Engineer: The target is a four helix bundle protein from Alcaligenaceae, possibly a single domain of it, with this sequence: MALFTELNIYKTAHELSVLCNRYVATMDRNYRGTIGADMRRDCREIIQRIQIANGRFGNERIAHIEELRWAVGQVEVAARICADRRIRALTPRQQADVILLTQSIGKQSTGWKQQTEKALANPVAKAAGSMRN

The starting design is a 69-residue minibinder: ERLSLREFHILLGFYRATSRAERAGDPRAGDAVVREAVRAGSPGARFFPELVLATAPPDRLEEYRRIIS

Structure prediction before any mutation:
Amino acid sequence: MALFTELNIYKTAHELSVLCNRYVATMDRNYRGTIGADMRRDCREIIQRIQIANGRFGNERIAHIEELRWAVGQVEVAARICADRRIRALTPRQQADVILLTQSIGKQSTGWKQQTEKALANPVAKAAGSMRN
Amino acid sequence: ERLSLREFHILLGFYRATSRAERAGDPRAGDAVVREAVRAGSPGARFFPELVLATAPPDRLEEYRRIIS
């Protein structure tokens, strides 16, 4: 079993966490302890779900991939709220930096889910026990 | 211009309520939060629909848009 820290999706999620923590630290205090704290918590959730999914297979893995996709979406939504011109807790550039990473994680999670679904839907290697095990 | 602190906390409550509802095991439960807000005439849905749409997860954005329209 590969360590979850060696996964490319983890490396991207780690970058996201570092970036969000840095940006949240500079927010006005009205936003830092509210939506900023939510962003930091969701970044931790993404990493936790990657770790858990790495240690699961089949439908269990898929369920944790969906949970991490949810958390990624929440970070993306929070960044868009923070960059709204009526709020300005993040600059448009800061939002763009965050979205680049959340979209990368999203694409990687989609690939991970599809790979897991194909393995689950094609049990030929395992069911080949009736043919070649 | 800028949202008052009260308006921000209304939006934040929307964001958190949809997040909690969907995480509790119904990925569409956020849709229901938005529908109830529209039915009840909540200030966020009535006056700041773009901010309510900003709370939409990427895969729910079109549905939130339909609900608000």

How does it sit on the target?

Analyst: All structures and outcomes here are predictions, with no measured affinity behind them. The binder's first helix supplies most of the interface. Its L5 rests on target N30, F8 nestles against target Y31, I35 and I87, and L12 meets target T34 and I35. Binder Y15 lies on target V77 and I81 and, like S19, hydrogen-bonds to target Q74. Binder R16 forms a salt bridge with target D38, and R23 forms one with target E45 while lying against W70 and near the like-charged R49.

In the binder's opening loop, R2 touches target R86 and R88, while L3 makes a backbone hydrogen bond with target R86 and leans on R86 and I87. From the third helix, binder L51 reaches target D84 and R86.

Engineer: What does L3I do in the first round?

Analyst: Predicted binding is about the same. Isoleucine keeps the loop's backbone hydrogen bond to target R86 and still lies against R86 and I87, as might be expected of a similar hydrophobic side chain. The starting design remains the running best.

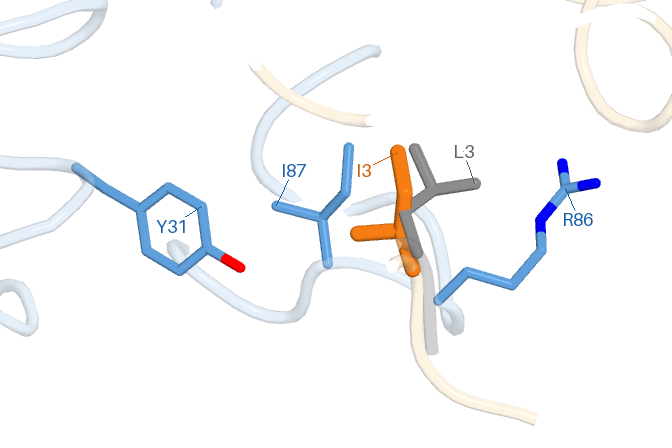
L3I beside target Y31, R86 and I87, with the old side chain gray, the new one orange and target residues blue. Each close-up shows one of several predicted models, with close polar atoms joined by dashes; the text goes by what most predictions agree on, which may be fewer bonds.

Engineer: How about Y15H+T18L+E36S+T55V?

Analyst: It outperforms the start in silico and becomes the running best. Binder H15 stays on target V77 and I81 but loses tyrosine's hydrogen bond to the Q74 backbone. Binder positions 18 and 36 have no lasting target contact before or after, and 55 only grazes the surface. Elsewhere, binder F47 gains packing against target R86 as L3 loses it. These contacts don't clearly explain the gain, and no single change can take the credit.

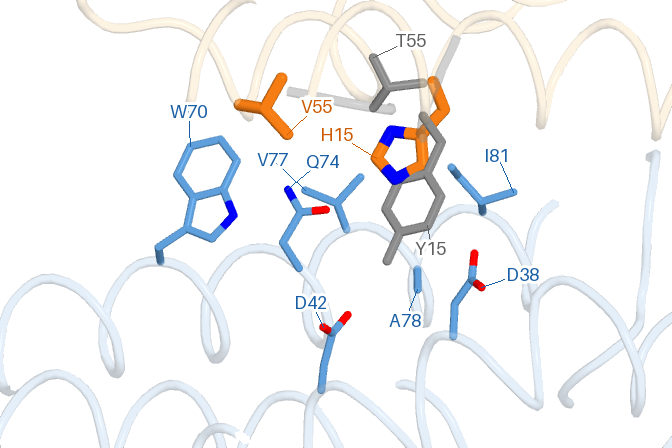
Y15H and T55V with target residues including W70, Q74, V77 and I81.

Engineer: On that design, what comes of R2L+L3A+F8Y+F47Y?

Analyst: Predicted binding is far weaker, and the binder can no longer be placed reliably. In the running best, binder R2 and L3 hydrogen-bond to the target backbone at I87 and R86, F47 touches target R86, and F8 sits among target Y31, I35 and I87. Disturbing so much around one target loop may undo the grip, but there are no dependable new contacts to check. The changes are dropped.

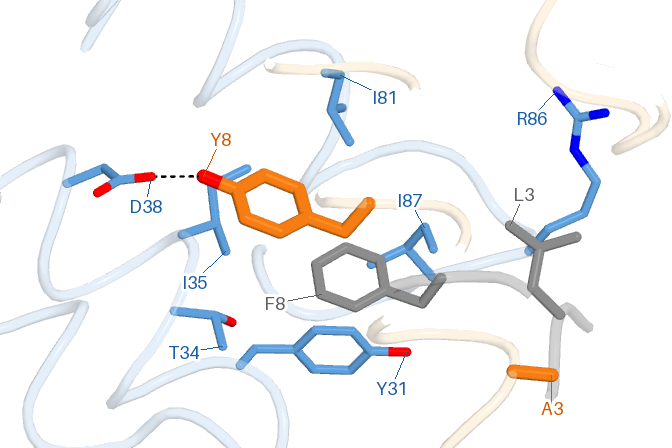
F8Y and L3A with target residues including Y31, I35, R86 and I87.

Engineer: And F8Y+L11S+F47W+V55D?

Analyst: This is expected to reduce affinity greatly, again with no trustworthy bound arrangement, and it is discarded. Binder L11 had skimmed target I81 and I87, and V55 had skimmed target W70, Q74 and V77. Serine and aspartate may suit those largely nonpolar surroundings poorly, though the aromatic changes at binder 8 and 47 could also be responsible.

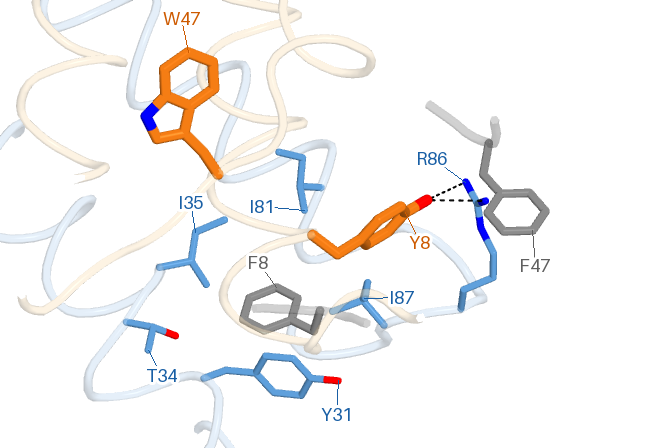
F8Y and F47W near target Y31, I35, R86 and I87.

Engineer: What about G30A alone?

Analyst: The predicted effect is positive, and A30 joins the running best. Neither residue at this site in the binder's second helix holds on to the target. Yet binder F47 now also reaches target D84 and I87, and binder L51 reaches target I81. Alanine favors a helix more than glycine does, so a steadier fold may seat the third helix better.

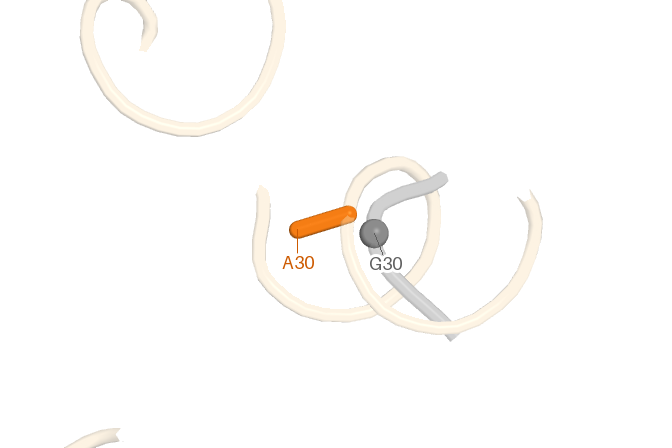
G30A, with no target residue close enough to be drawn.

Engineer: How does P49V fare?

Analyst: It is expected to enhance affinity, and it is carried forward too. Position 49, in the binder's third helix, has no persistent target contact as proline or valine, so contacts offer no explanation. Proline lacks the backbone hydrogen used in helical bonding, and replacing it may make the helix more regular.

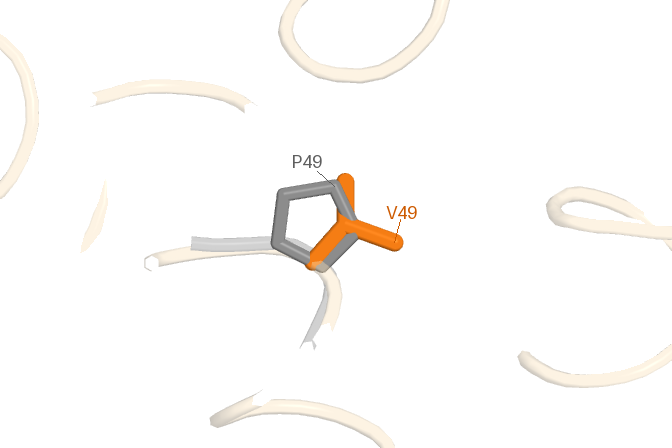
P49V, with no target residue within drawing range.

Engineer: What happens with L3E+L5I+L11F+A54G?

Analyst: It underperforms in silico by a wide margin and is not kept. Binder E3 loses leucine's backbone bond to target R86 and its packing on I87. Binder R2 also lets go of target I87 and R88, and L12 of target I35. Meanwhile binder I5 still meets target N30, F11 settles on target I81, and G54 brushes target R80 as alanine did. Release of the opening loop is a plausible cause, perhaps because glutamate is a poor partner for isoleucine, but L3E is not isolated.

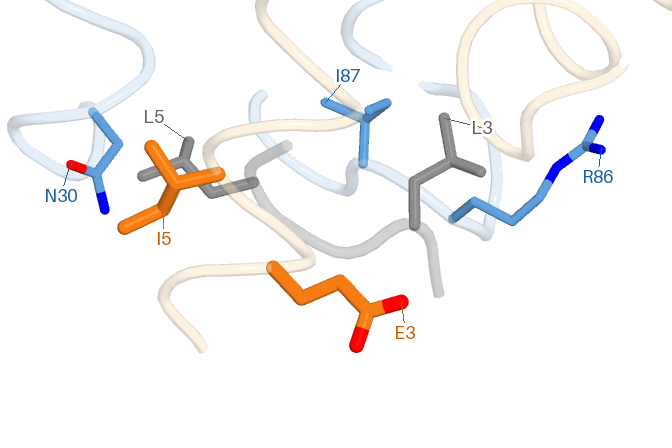
L5I and L3E with target N30, R86 and I87.

Engineer: What is the effect of R23N?

Analyst: Expected affinity hardly moves, so R23 stays. Asparagine gives up the salt bridges to target E45 and E67 but keeps touching target W70. It also removes a positive charge near target R49, so lost attraction and relieved repulsion may roughly cancel.

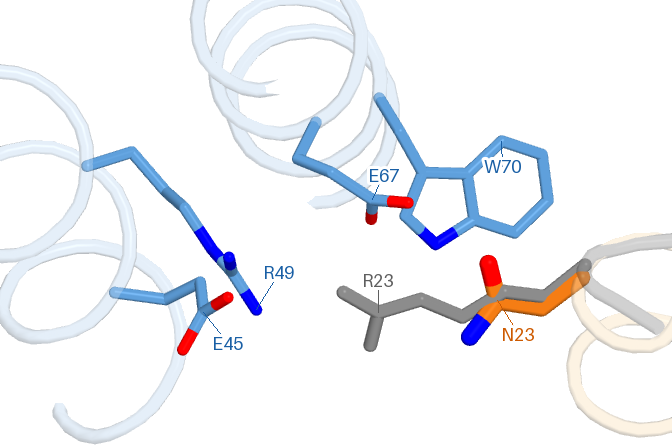
R23N among target E45, R49, E67 and W70.

Engineer: And the round with L11G+E22L+R23I+F47L?

Analyst: The predicted effect is strongly negative, and the running best stands. Binder G11 loses the light touch on target I81 and I87, and L47 retains target I87 but not D84 or R86. Binder L22 and I23 stay on target W70, without arginine's salt bridges. Binder L51 and V55 come off target V77 and R80 respectively, although L3 gains target R86 and L5 gains target Y31. Glycine may loosen the first helix while the third loses support, but those effects can't be separated.

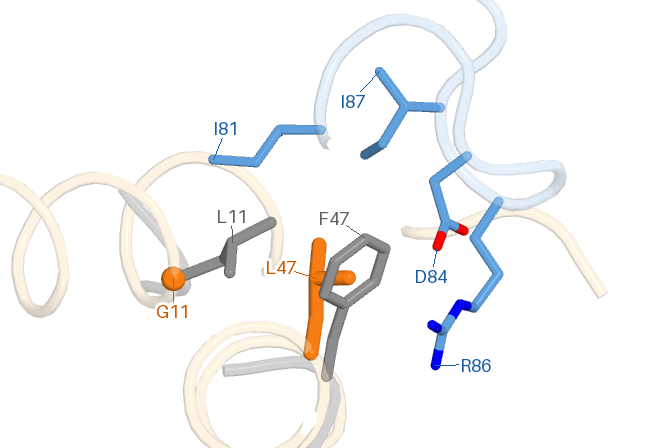
F47L and L11G beside target I81, D84, R86 and I87.

Engineer: Where does F8Y+L11A+E22R+F47L land?

Analyst: Predicted binding is much weaker, so it is set aside. Binder Y8 keeps phenylalanine's partners and adds hydrogen bonds to target T34 and the I35 backbone. Binder R22 and L47 keep their positions' contacts, but A11 loses touch with the target. Binder R2 loses its bond to target I87, and L51 and V55 again leave target V77 and R80. Extra hydrogen bonds evidently don't guarantee a gain. Each combination that shrinks L11 fares badly, as does each containing F8Y, though neither is tested alone.

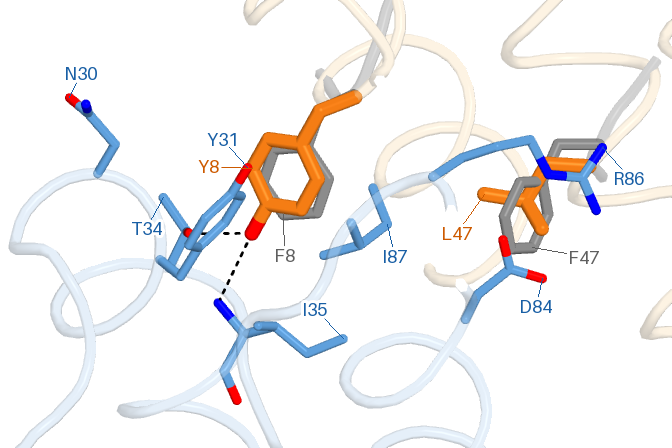
F8Y and F47L with target residues including T34, I35, R86 and I87.

Engineer: What about E1D+R2Q+L5F+E50A?

Analyst: It performs about equally in silico and is not adopted. Binder Q2 keeps the hydrogen bond to the target I87 backbone while giving up arginine's packing, and D1 only grazes target R86. Binder F5 adds target Y31 to N30, and A50 loses the salt bridge to target R86. That bridge seems dispensable, unless the other changes compensate.

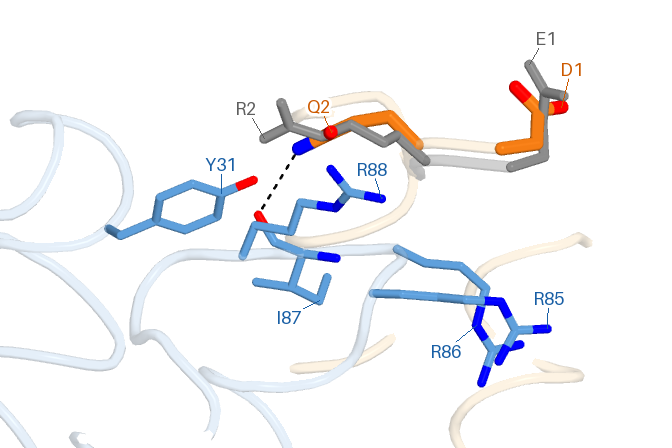
R2Q and E1D near target R85, R86, I87 and R88.

Engineer: How does F8W compare?

Analyst: The predicted effect is roughly neutral, leaving F8 in place. Tryptophan retains target Y31, I35 and I87, reaches I81 and hydrogen-bonds to T34, while binder L12 loses target I35. The site appears to accept a larger ring with a polar group, so bulk alone is unlikely to explain the F8Y rounds.

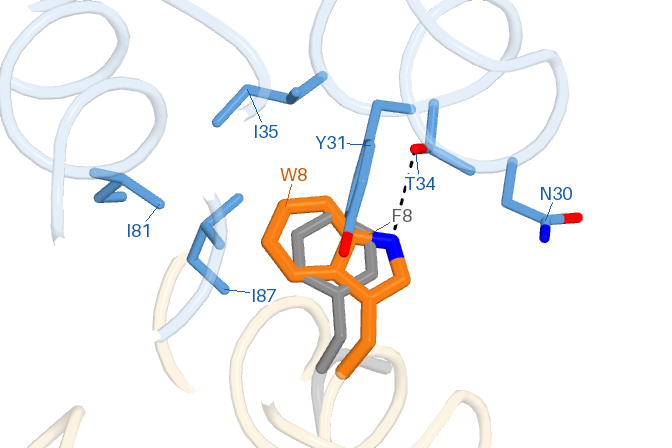
F8W among target Y31, T34, I35, I81 and I87.

Engineer: And E22M?

Analyst: No real shift in affinity is expected, and E22 stays. Methionine lies against target W70 as glutamate does, and binder S19 gains contact with that ring. The carbon portion of either side chain may be all that this contact needs.

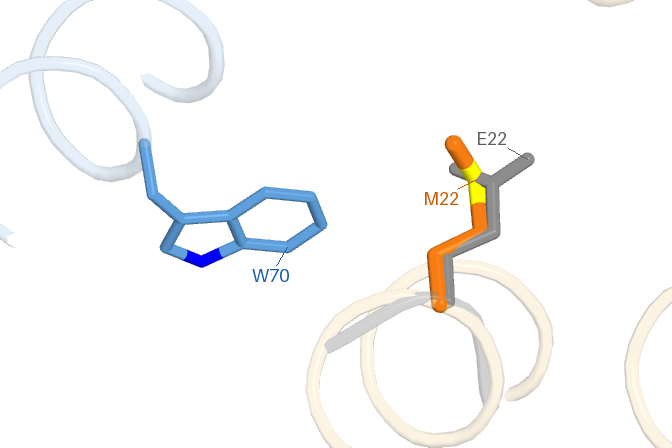
E22M next to target W70.

Engineer: What does E1D do by itself?

Analyst: It ties with the running best in silico and isn't kept. Glutamate at the binder's tip only brushes target R85 and R86, and the shorter aspartate brushes just R86, so little seems to be at stake.

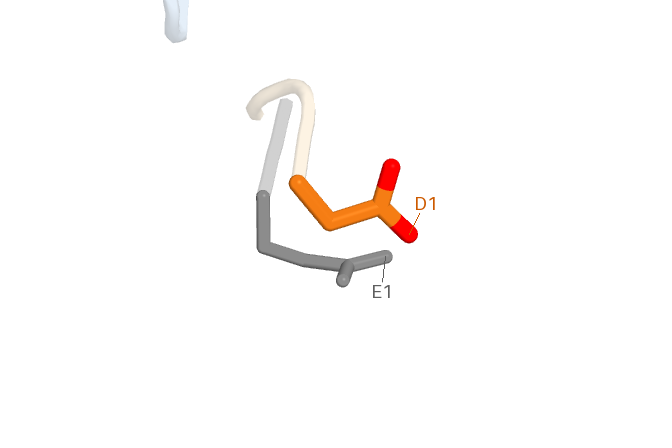
E1D, with no target residue near enough to show.

Engineer: How about P27A+A45S+V55T+D59E?

Analyst: Predicted binding is essentially unchanged, and so is the running best. Binder positions 27, 45 and 59 make no sustained target contact in either form. Threonine at binder 55 has valine's branched shape and preserves the packing against target V77 and R80.

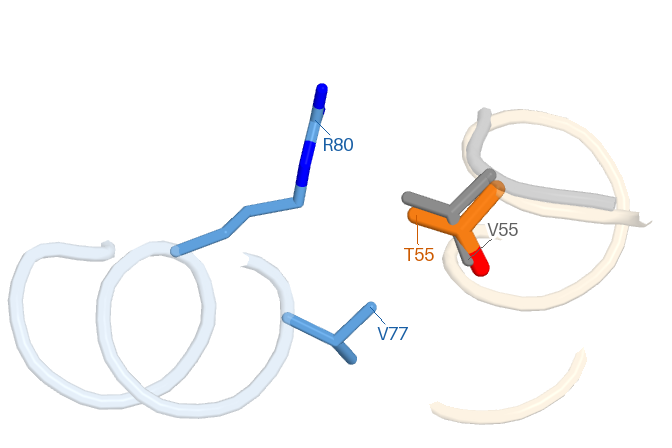
V55T beside target V77 and R80.

Engineer: What follows from L51V?

Analyst: Expected affinity stays about level, so L51 is retained. The shorter valine holds target I81 but loses V77, while binder F8 picks up target T34. A modest trim here on the third helix appears tolerable.

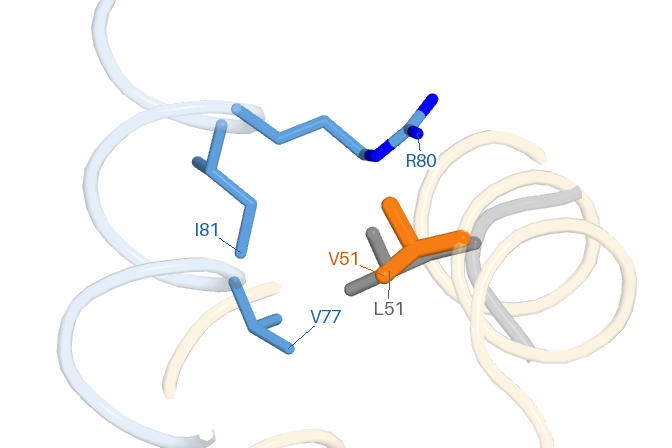
L51V with target V77, R80 and I81.

Engineer: What about S36E, which restores the starting residue?

Analyst: The predicted effect is negligible, and S36 remains. Neither residue engages the target from the binder's second helix. That suggests E36S contributed little to the second round's gain, although the surrounding design has since changed.

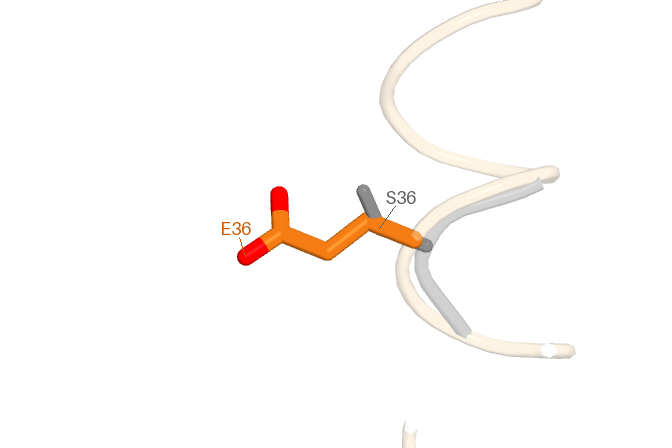
S36E, with no target residue close enough to appear.

Engineer: And L11F on its own?

Analyst: It is on a par with the running best in silico, so L11 stays. Phenylalanine sits more firmly on target I81, and binder E1 gains a salt bridge to target R85, but binder L12 loses target I35 and H15 loses target V77. This looks like an even trade, and L11F alone doesn't reproduce the large loss of the earlier combination containing it.

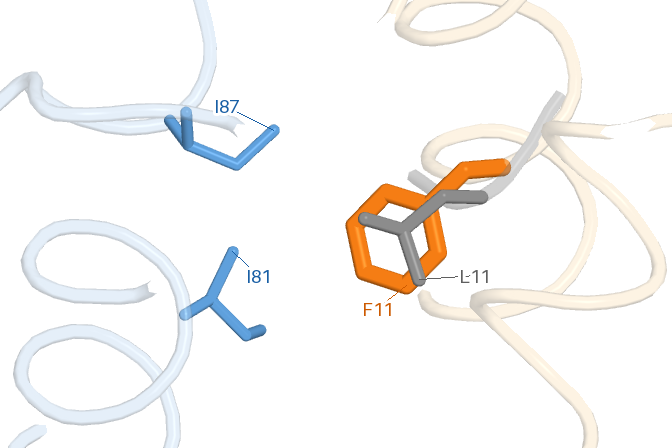
L11F near target I81 and I87.

Engineer: What does V55T do alone?

Analyst: Predicted binding is much the same, and V55 is kept. Threonine stays on target V77 but here loses R80. Since the reversals at binder 36 and 55 are each neutral, Y15H or T18L becomes the likelier source of the second round's gain, though neither is isolated.

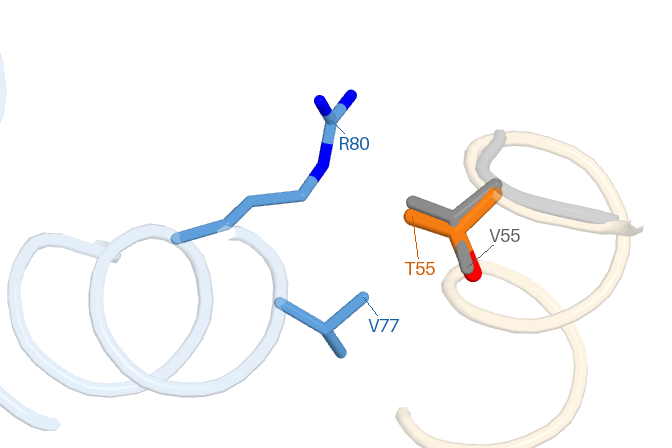
V55T with target V77 and R80.

Engineer: Which design is best overall?

Analyst: The one carrying Y15H+T18L+G30A+E36S+P49V+T55V, which far outperforms the start in silico: ERLSLREFHILLGFHRALSRAERAGDPRAADAVVRSAVRAGSPGARFFVELVLAVAPPDRLEEYRRIIS

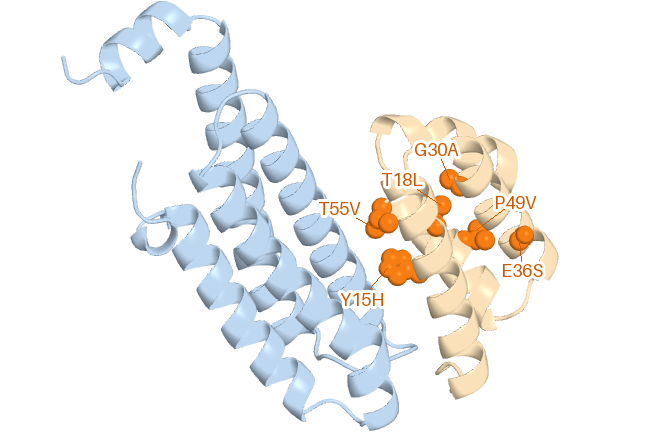
The whole final complex, with the target pale blue, the binder pale orange and side chains that differ from the start as orange spheres.

Engineer: So what does this target want from a binder?

Analyst: The predictions favor a largely hydrophobic first helix, with phenylalanine or tryptophan at binder 8 against target Y31, I35 and I87, and leucine or phenylalanine at binder 11 near target I81. They also favor an opening loop hydrogen-bonded to the target backbone at R86 and I87, with leucine or isoleucine at binder 3. On the third helix, binder F47 covers that same target loop, while leucine or valine at 51 and valine or threonine at 55 meet the patch around target V77 and I81, as does binder H15. Binder L12, R16 and S19 supply packing, a salt bridge and a hydrogen bond, but are never varied, so their importance is untested.

The charges at binder 22 and 23 look negotiable, with every variant still touching target W70. The only isolated gains in predicted binding come from replacing glycine and proline within helices, at sites without steady target contact. The predictions disfavor combinations that put alanine or glutamate at binder 3, shrink 11, put tyrosine at 8 or replace F47, though the blame within those combinations remains uncertain.